Researcher: The target is a putative two-component response regulator from Sphingomonas: MSCTDVVKLLDGLRVLVVEDEPLIGMAVEEAIRDAGGLAEHVDSDRAAYSRLQDGARTLDALIVDVNLGEGTTGFDVARFARRLNARLPVVYLSGGPEEWATWFGVDDATFLAKPVTDAELVQTIARLSGREDGPPCQMPHPA

The starting design is a 63-residue minibinder: QSIDAFFKKQAKAIEKILKKHGLDLDVKKMTAKEVFKEASSQLSEQDMFKIMREIIREYNKSQ

A model of the two together, with the target as the first chain:
Amino acid sequence: MSCTDVVKLLDGLRVLVVEDEPLIGMAVEEAIRDAGGLAEHVDSDRAAYSRLQDGARTLDALIVDVNLGEGTTGFDVARFARRLNARLPVVYLSGGPEEWATWFGVDDATFLAKPVTDAELVQTIARLSGREDGPPCQMPHPA
Amino acid sequence: QSIDAFFKKQAKAIEKILKKHGLDLDVKKMTAKEVFKEASSQLSEQDMFKIMREIIREYNKSQ
């Protein structure tokens, strides 16, 4: 394989997106997929819990809106996820104050204020997943 | 809207939420940080997450 092949920043990463607003969820999915990731979108806390119970350890990152409408919040979903996959990277999306994440967020999570750009979202996921902006020809690490 | 501005504006609503969970605080005389510190010291984690949900709901209504 030649060094001129481009590896996308999120190549092969499986990302769960929890967002109750369909257009926002689709936009986040598309940004992740455009960066090479495998995005899954669910639109409620209940659907998120079901997906996490089915295999939280298969996920490389969780993107969760703090406000999921009725029921529990993205903070609840992230806590549940970390009980099943203790090191799962978490990004909170919110239109509310960042202080919510300080008081109620899981450790080592990132808070992104809405609206978020595709670039900001992708760079954040990459950083949290150990995928920084590196040269395309970086040698792969042993498994 | 800053979190402290929200707490001042909606102090009565926040006091009502806290009282439902057995906590009688004078929110008008406290910062948001002080309110959360006091609540976390007196309430179970379960109750803290219940008041969190209600307060976030109240914040979203005020926007």

Where do they meet?

Modeller: The site includes the target's helical residues F75, W100, W103 and F104, the charged D76, R79 and E99, and loop residues such as T72, T73 and P97. All structures and binding outcomes here are computed, and none has been tested by experiment.

Researcher: Binder I55, in helix 3, rests against target W100. What does I55->Y do?

Modeller: Computed binding is essentially unchanged, so the starting design remains the baseline, our best so far. Tyrosine also lies against W100, and its ring apparently adds little.

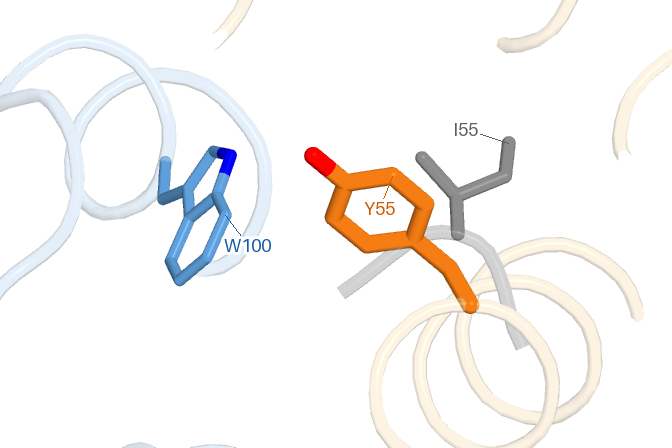
I55->Y beside target W100, with the old side chain gray, the new one orange and the target blue. Dashes in these pictures mark polar contacts in a single prediction; the discussion ignores those that don't recur across predictions.

Researcher: Binder F36, in helix 2, contacts target W103 and F104. What about F36->A?

Modeller: The mutant is predicted to bind worse. It has no reliable modelled placement, but alanine is probably too short to cover those rings.

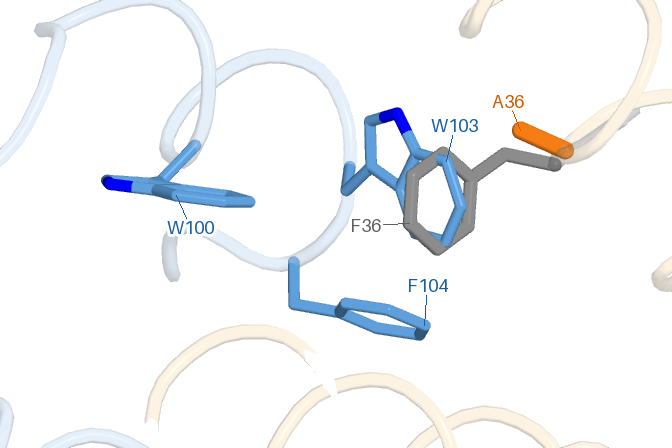
F36->A with target W100, W103 and F104.

Researcher: And I56->V, where the binder's helix 3 meets target F75 and W100?

Modeller: Predicted affinity decreases, and the new contacts are uncertain. Valine is only one carbon smaller, which suggests that reach matters here.

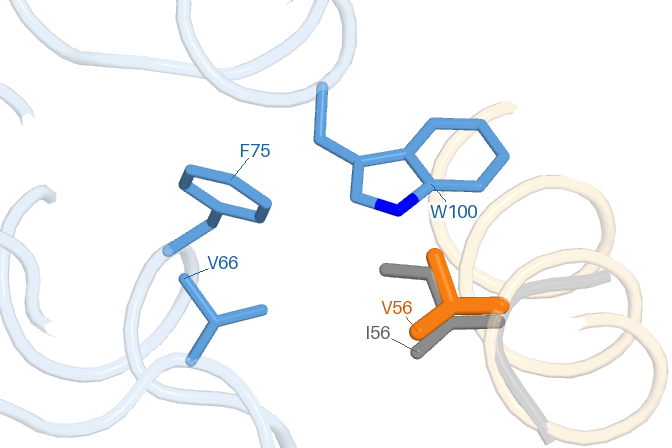
I56->V overlaid on the baseline pose, with target V66, F75 and W100.

Researcher: Binder M48, also in helix 3, only grazes target F104. How does M48->P fare?

Modeller: It is inferior by the score, with no dependable binding geometry. Proline lacks the backbone NH used in helical hydrogen bonds, so it may distort the helix.

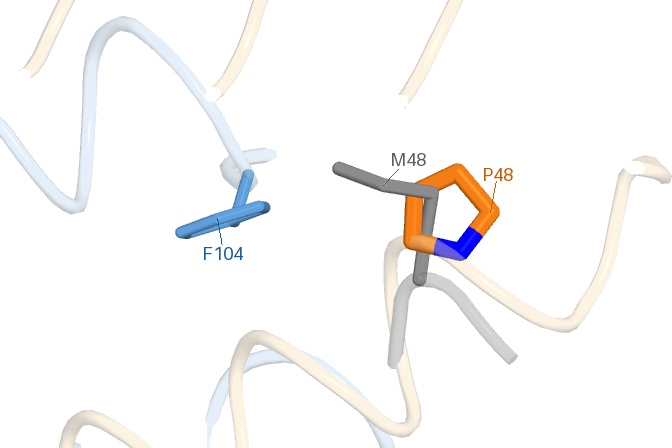
M48->P beside target F104.

Researcher: Binder K33, in helix 2, hardly reaches target W103. What happens with K33->D?

Modeller: Predicted affinity increases greatly, and this mutant becomes the baseline. Aspartate forms a hydrogen bond to W103. Its carboxylate probably accepts that bond from the indole NH, which lysine's side chain cannot do.

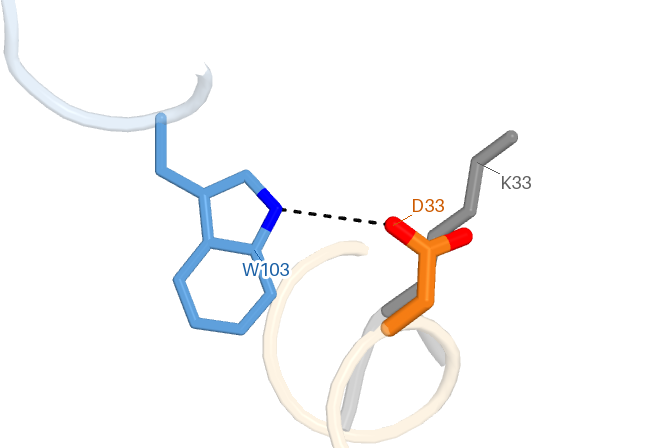
K33->D beside target W103.

Researcher: In this baseline, binder M48 sits against target F104. What does M48->Q give?

Modeller: Computed binding goes down. Glutamine only brushes F104, and its polar amide is presumably a poorer partner for the ring.

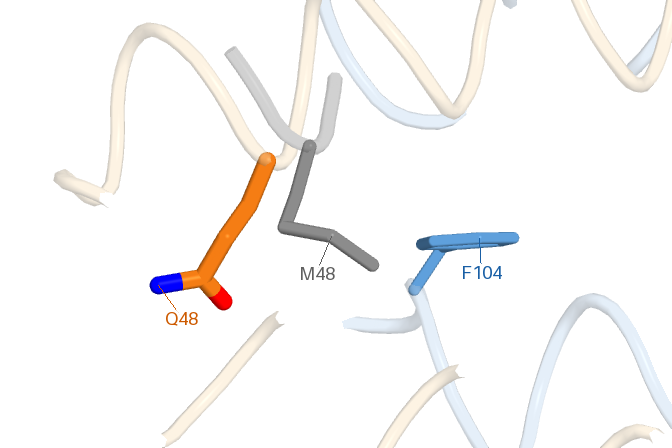
M48->Q with target F104.

Researcher: What about I56->R, replacing the binder's isoleucine on target F75 and W100?

Modeller: That swap is predicted to destabilize the complex severely. No trustworthy pose emerges, though burying a long, charged side chain among aromatic rings is a likely cost.

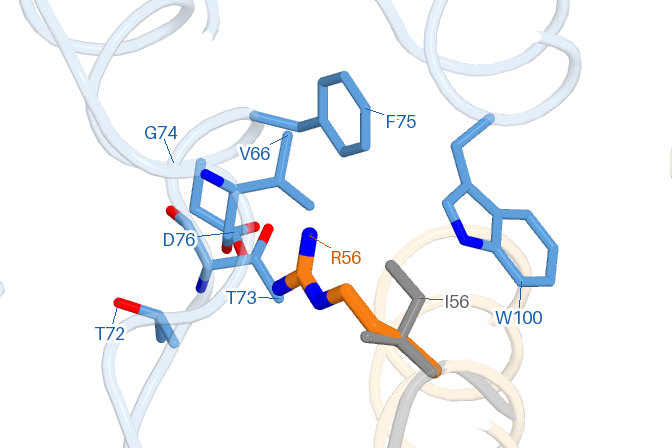
I56->R overlaid on the baseline pose, with target residues including F75, D76 and W100.

Researcher: Binder Y59, in helix 3, lies over target G96, P97 and W100. How does Y59->I compare?

Modeller: It is far inferior by the score. Isoleucine makes no lasting target contact, suggesting that the broad ring is needed to reach this loop. Elsewhere, binder K37 gains target W103 and binder M52 gains target W100, while binder A32 and I56 lose target W103 and F75, respectively.

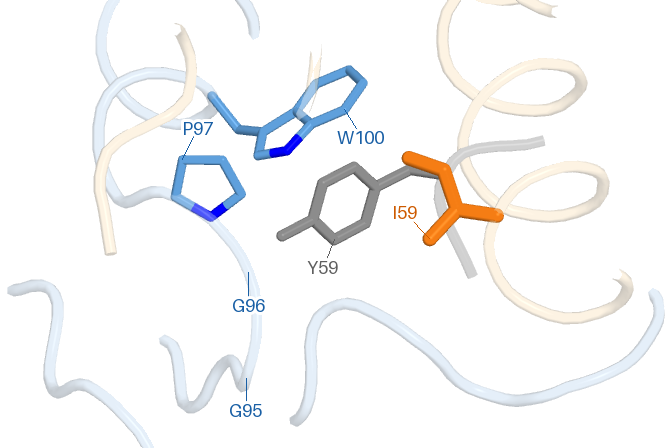
Y59->I with target G95, G96, P97 and W100.

Researcher: Binder F36 still contacts target W103 and F104. What about F36->M?

Modeller: The mutant is predicted to bind better, so M36 joins D33 in the baseline. Methionine keeps both partners, and binder F7 now meets W103, although binder M48 loosens from F104. A flexible hydrophobic chain may fit these rings more easily while keeping the reach that alanine lacks.

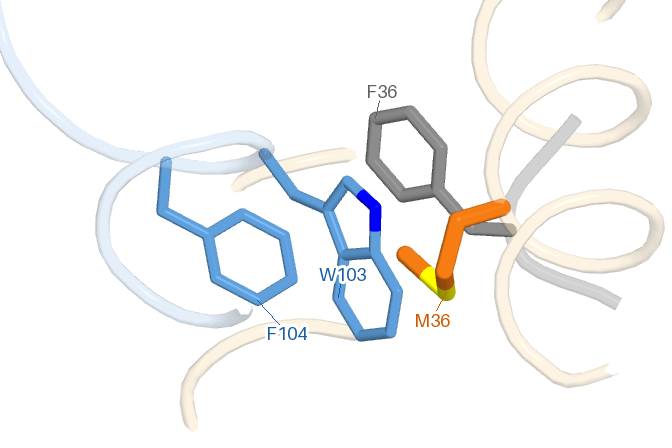
F36->M with target W103 and F104.

Researcher: Binder M52, in helix 3, touches target T73, F75 and F104. What follows from M52->Y?

Modeller: Computed binding goes down sharply. Tyrosine keeps F75 and F104 and trades T73 for packing and a hydrogen bond with target D76. Binder R53 also presses against D76, while binder F7 loses target W103. These contacts don't readily explain so large a drop; the rigid ring may fit poorly.

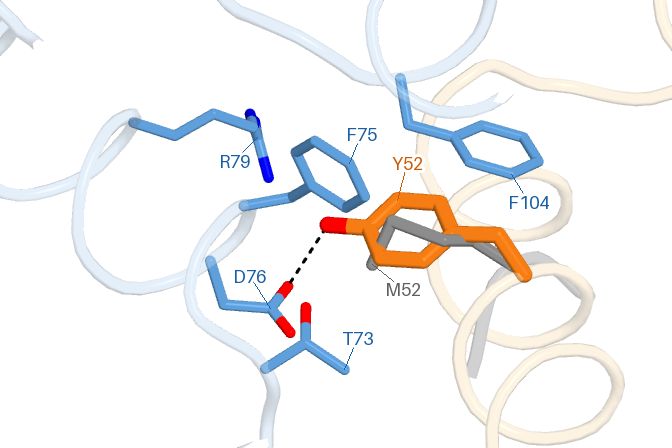
M52->Y among target T73, F75, D76, R79 and F104.

Researcher: Binder I3, in helix 1, nestles against target P97, E99, W100 and W103. And I3->F?

Modeller: Predicted affinity decreases steeply. Phenylalanine keeps the same partners, but W103 loses its packing with binder F7 and A32 and its hydrogen bond with binder D33. Binder M48 and F49 gain target F104, and binder R53 gains target T73. The larger ring may tilt the binder away from W103.

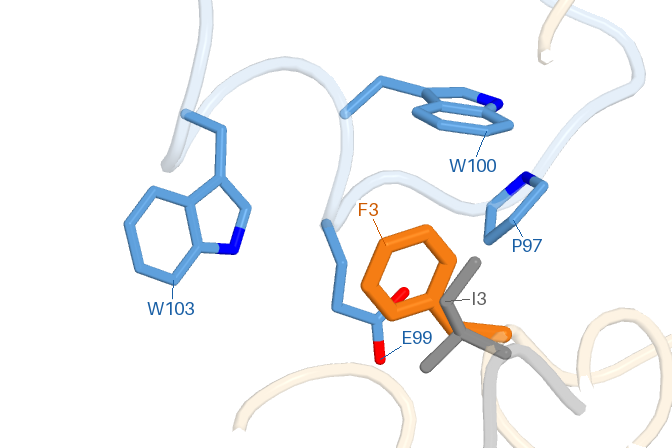
I3->F with target P97, E99, W100 and W103.

Researcher: What does I3->Y do in that same niche?

Modeller: This mutant is predicted to bind far worse than the baseline. Tyrosine retains target P97, E99 and W100 but loses W103, as do binder F7 and A32. Binder K37 picks up W103, binder F49 meets target F104, and binder R57 hydrogen-bonds to the backbone of target G71. Again, extra bulk seems to shift the interface.

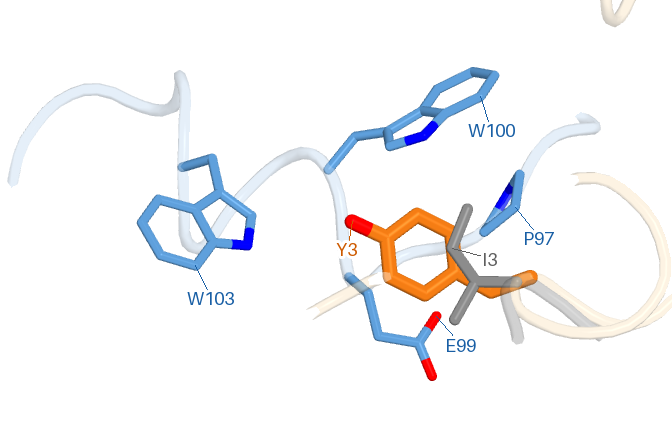
I3->Y with target P97, E99, W100 and W103.

Researcher: Binder F49, in helix 3, currently leans on target R79. How about F49->A?

Modeller: Predicted affinity stays about level, and the baseline keeps F49. Alanine only skims target D76 and R79, so the ring seems to contribute little.

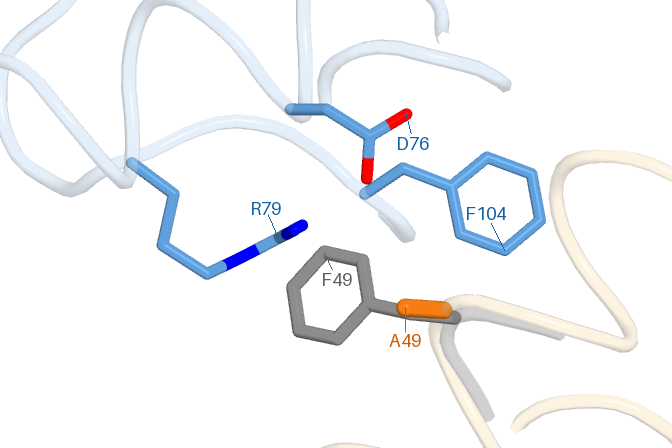
F49->A near target D76, R79 and F104.

Researcher: Back at binder I3, against target P97, E99, W100 and W103, what does I3->P give?

Modeller: It is inferior by the score. Proline keeps those partners except W100, and binder F7 loses W103. Its compact ring probably underfills a space that aromatic side chains overfill.

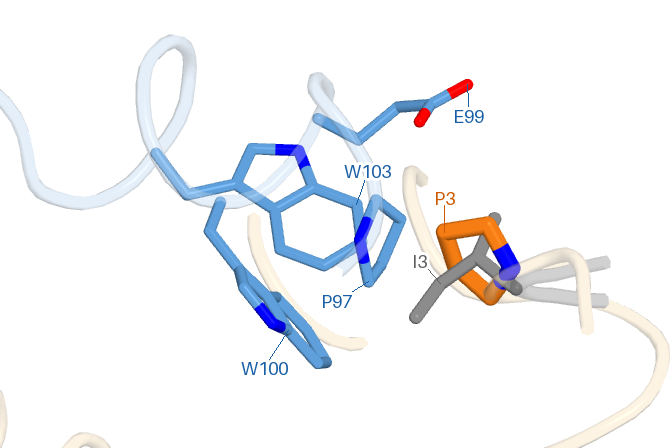
I3->P with target P97, E99, W100 and W103.

Researcher: Binder R53, in helix 3, forms a salt bridge with target D76. What happens with R53->K?

Modeller: The swap is predicted to destabilize the complex. Lysine loses the bridge and only grazes target T72 and T73. Positive charge alone seems insufficient without arginine's reach and forked tip.

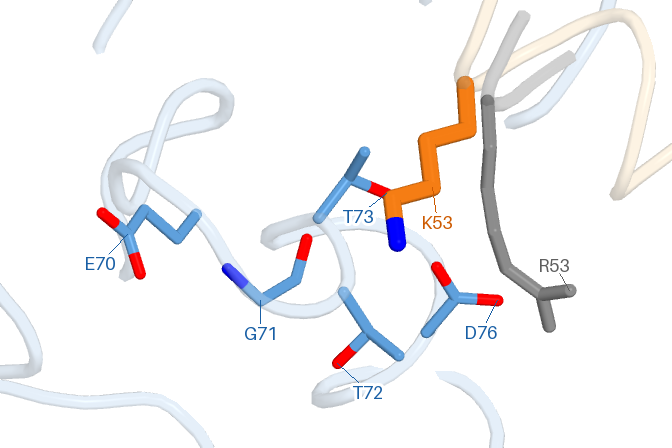
R53->K with target residues including T72, T73 and D76.

Researcher: Binder M36 rests on target W103 and F104. How does M36->E fare?

Modeller: Computed binding goes down a long way, and the binder's placement becomes uncertain. A carboxylate probably pays heavily for shedding water against rings that suit methionine or phenylalanine.

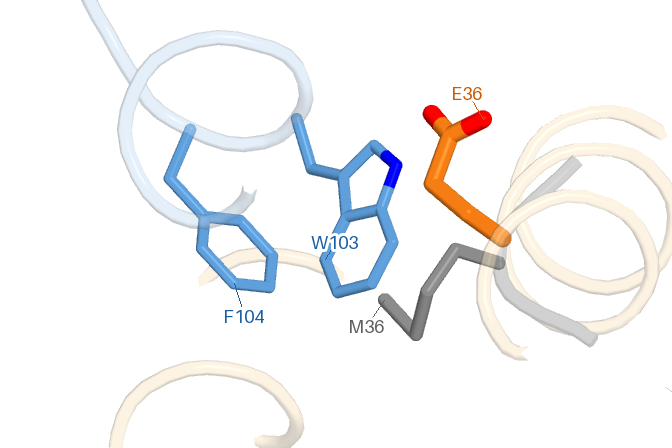
M36->E overlaid on the baseline pose, with target W103 and F104.

Researcher: Binder D33 hydrogen-bonds to target W103. What about D33->V?

Modeller: Predicted affinity decreases. Valine makes only faint contact with W103, and binder F7 loses its hold on that ring. Like lysine, valine has no side-chain acceptor, which supports a role for the hydrogen bond.

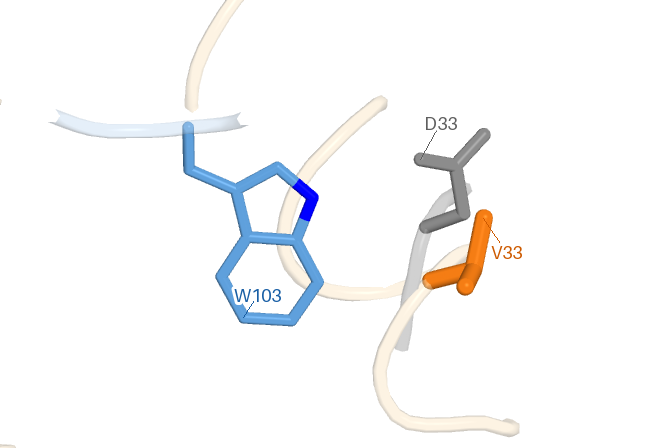
D33->V beside target W103.

Researcher: Binder M48 now only brushes target F104. What does M48->Y do?

Modeller: The mutant is superior by the score and becomes the baseline. Tyrosine lies against F104 and hydrogen-bonds to the backbone of target W103, while binder I56 also gains F104. A ring with a hydroxyl plausibly combines packing and polar bonding in a way that methionine, glutamine and proline do not.

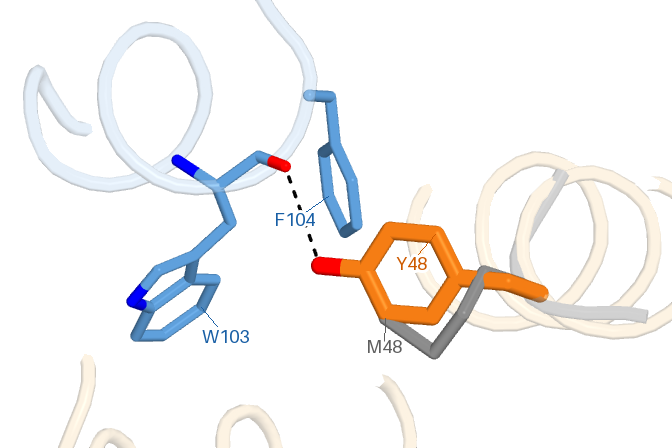
M48->Y with target W103 and F104.

Researcher: Which design is best overall?

Modeller: The one carrying K33->D + F36->M + M48->Y, which has a confidently modelled interface and is predicted to bind far better than the start: QSIDAFFKKQAKAIEKILKKHGLDLDVKKMTADEVMKEASSQLSEQDYFKIMREIIREYNKSQ

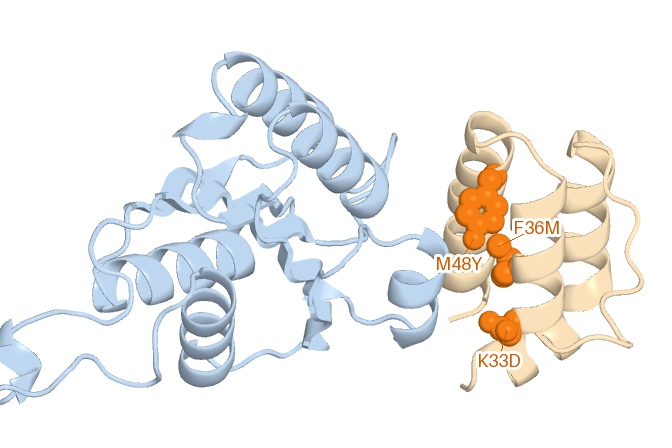
The final complex, with the target pale blue, the binder pale orange and the side chains from K33->D + F36->M + M48->Y as orange spheres.

Researcher: What does this target want from a binder?

Modeller: The predictions favor closely fitted hydrophobic cover for target F75, W100, W103 and F104. On the binder, that means isoleucine at 3 and 56, flexible methionine at 36 and 52, and tyrosine at 59 over target P97 and W100. They also favor well-placed polar groups: binder D33 bonding to target W103, binder Y48 reaching that residue's backbone, and binder R53 bridging to target D76.

Binder positions 49 and 55 each tolerate the one swap tried. The predictions disfavor aromatic bulk at 3 and 52, glutamate at 36, arginine at 56, smaller side chains at 36, 56 and 59, and proline at 3 or 48. They also argue against valine at 33, glutamine at 48 and lysine at 53.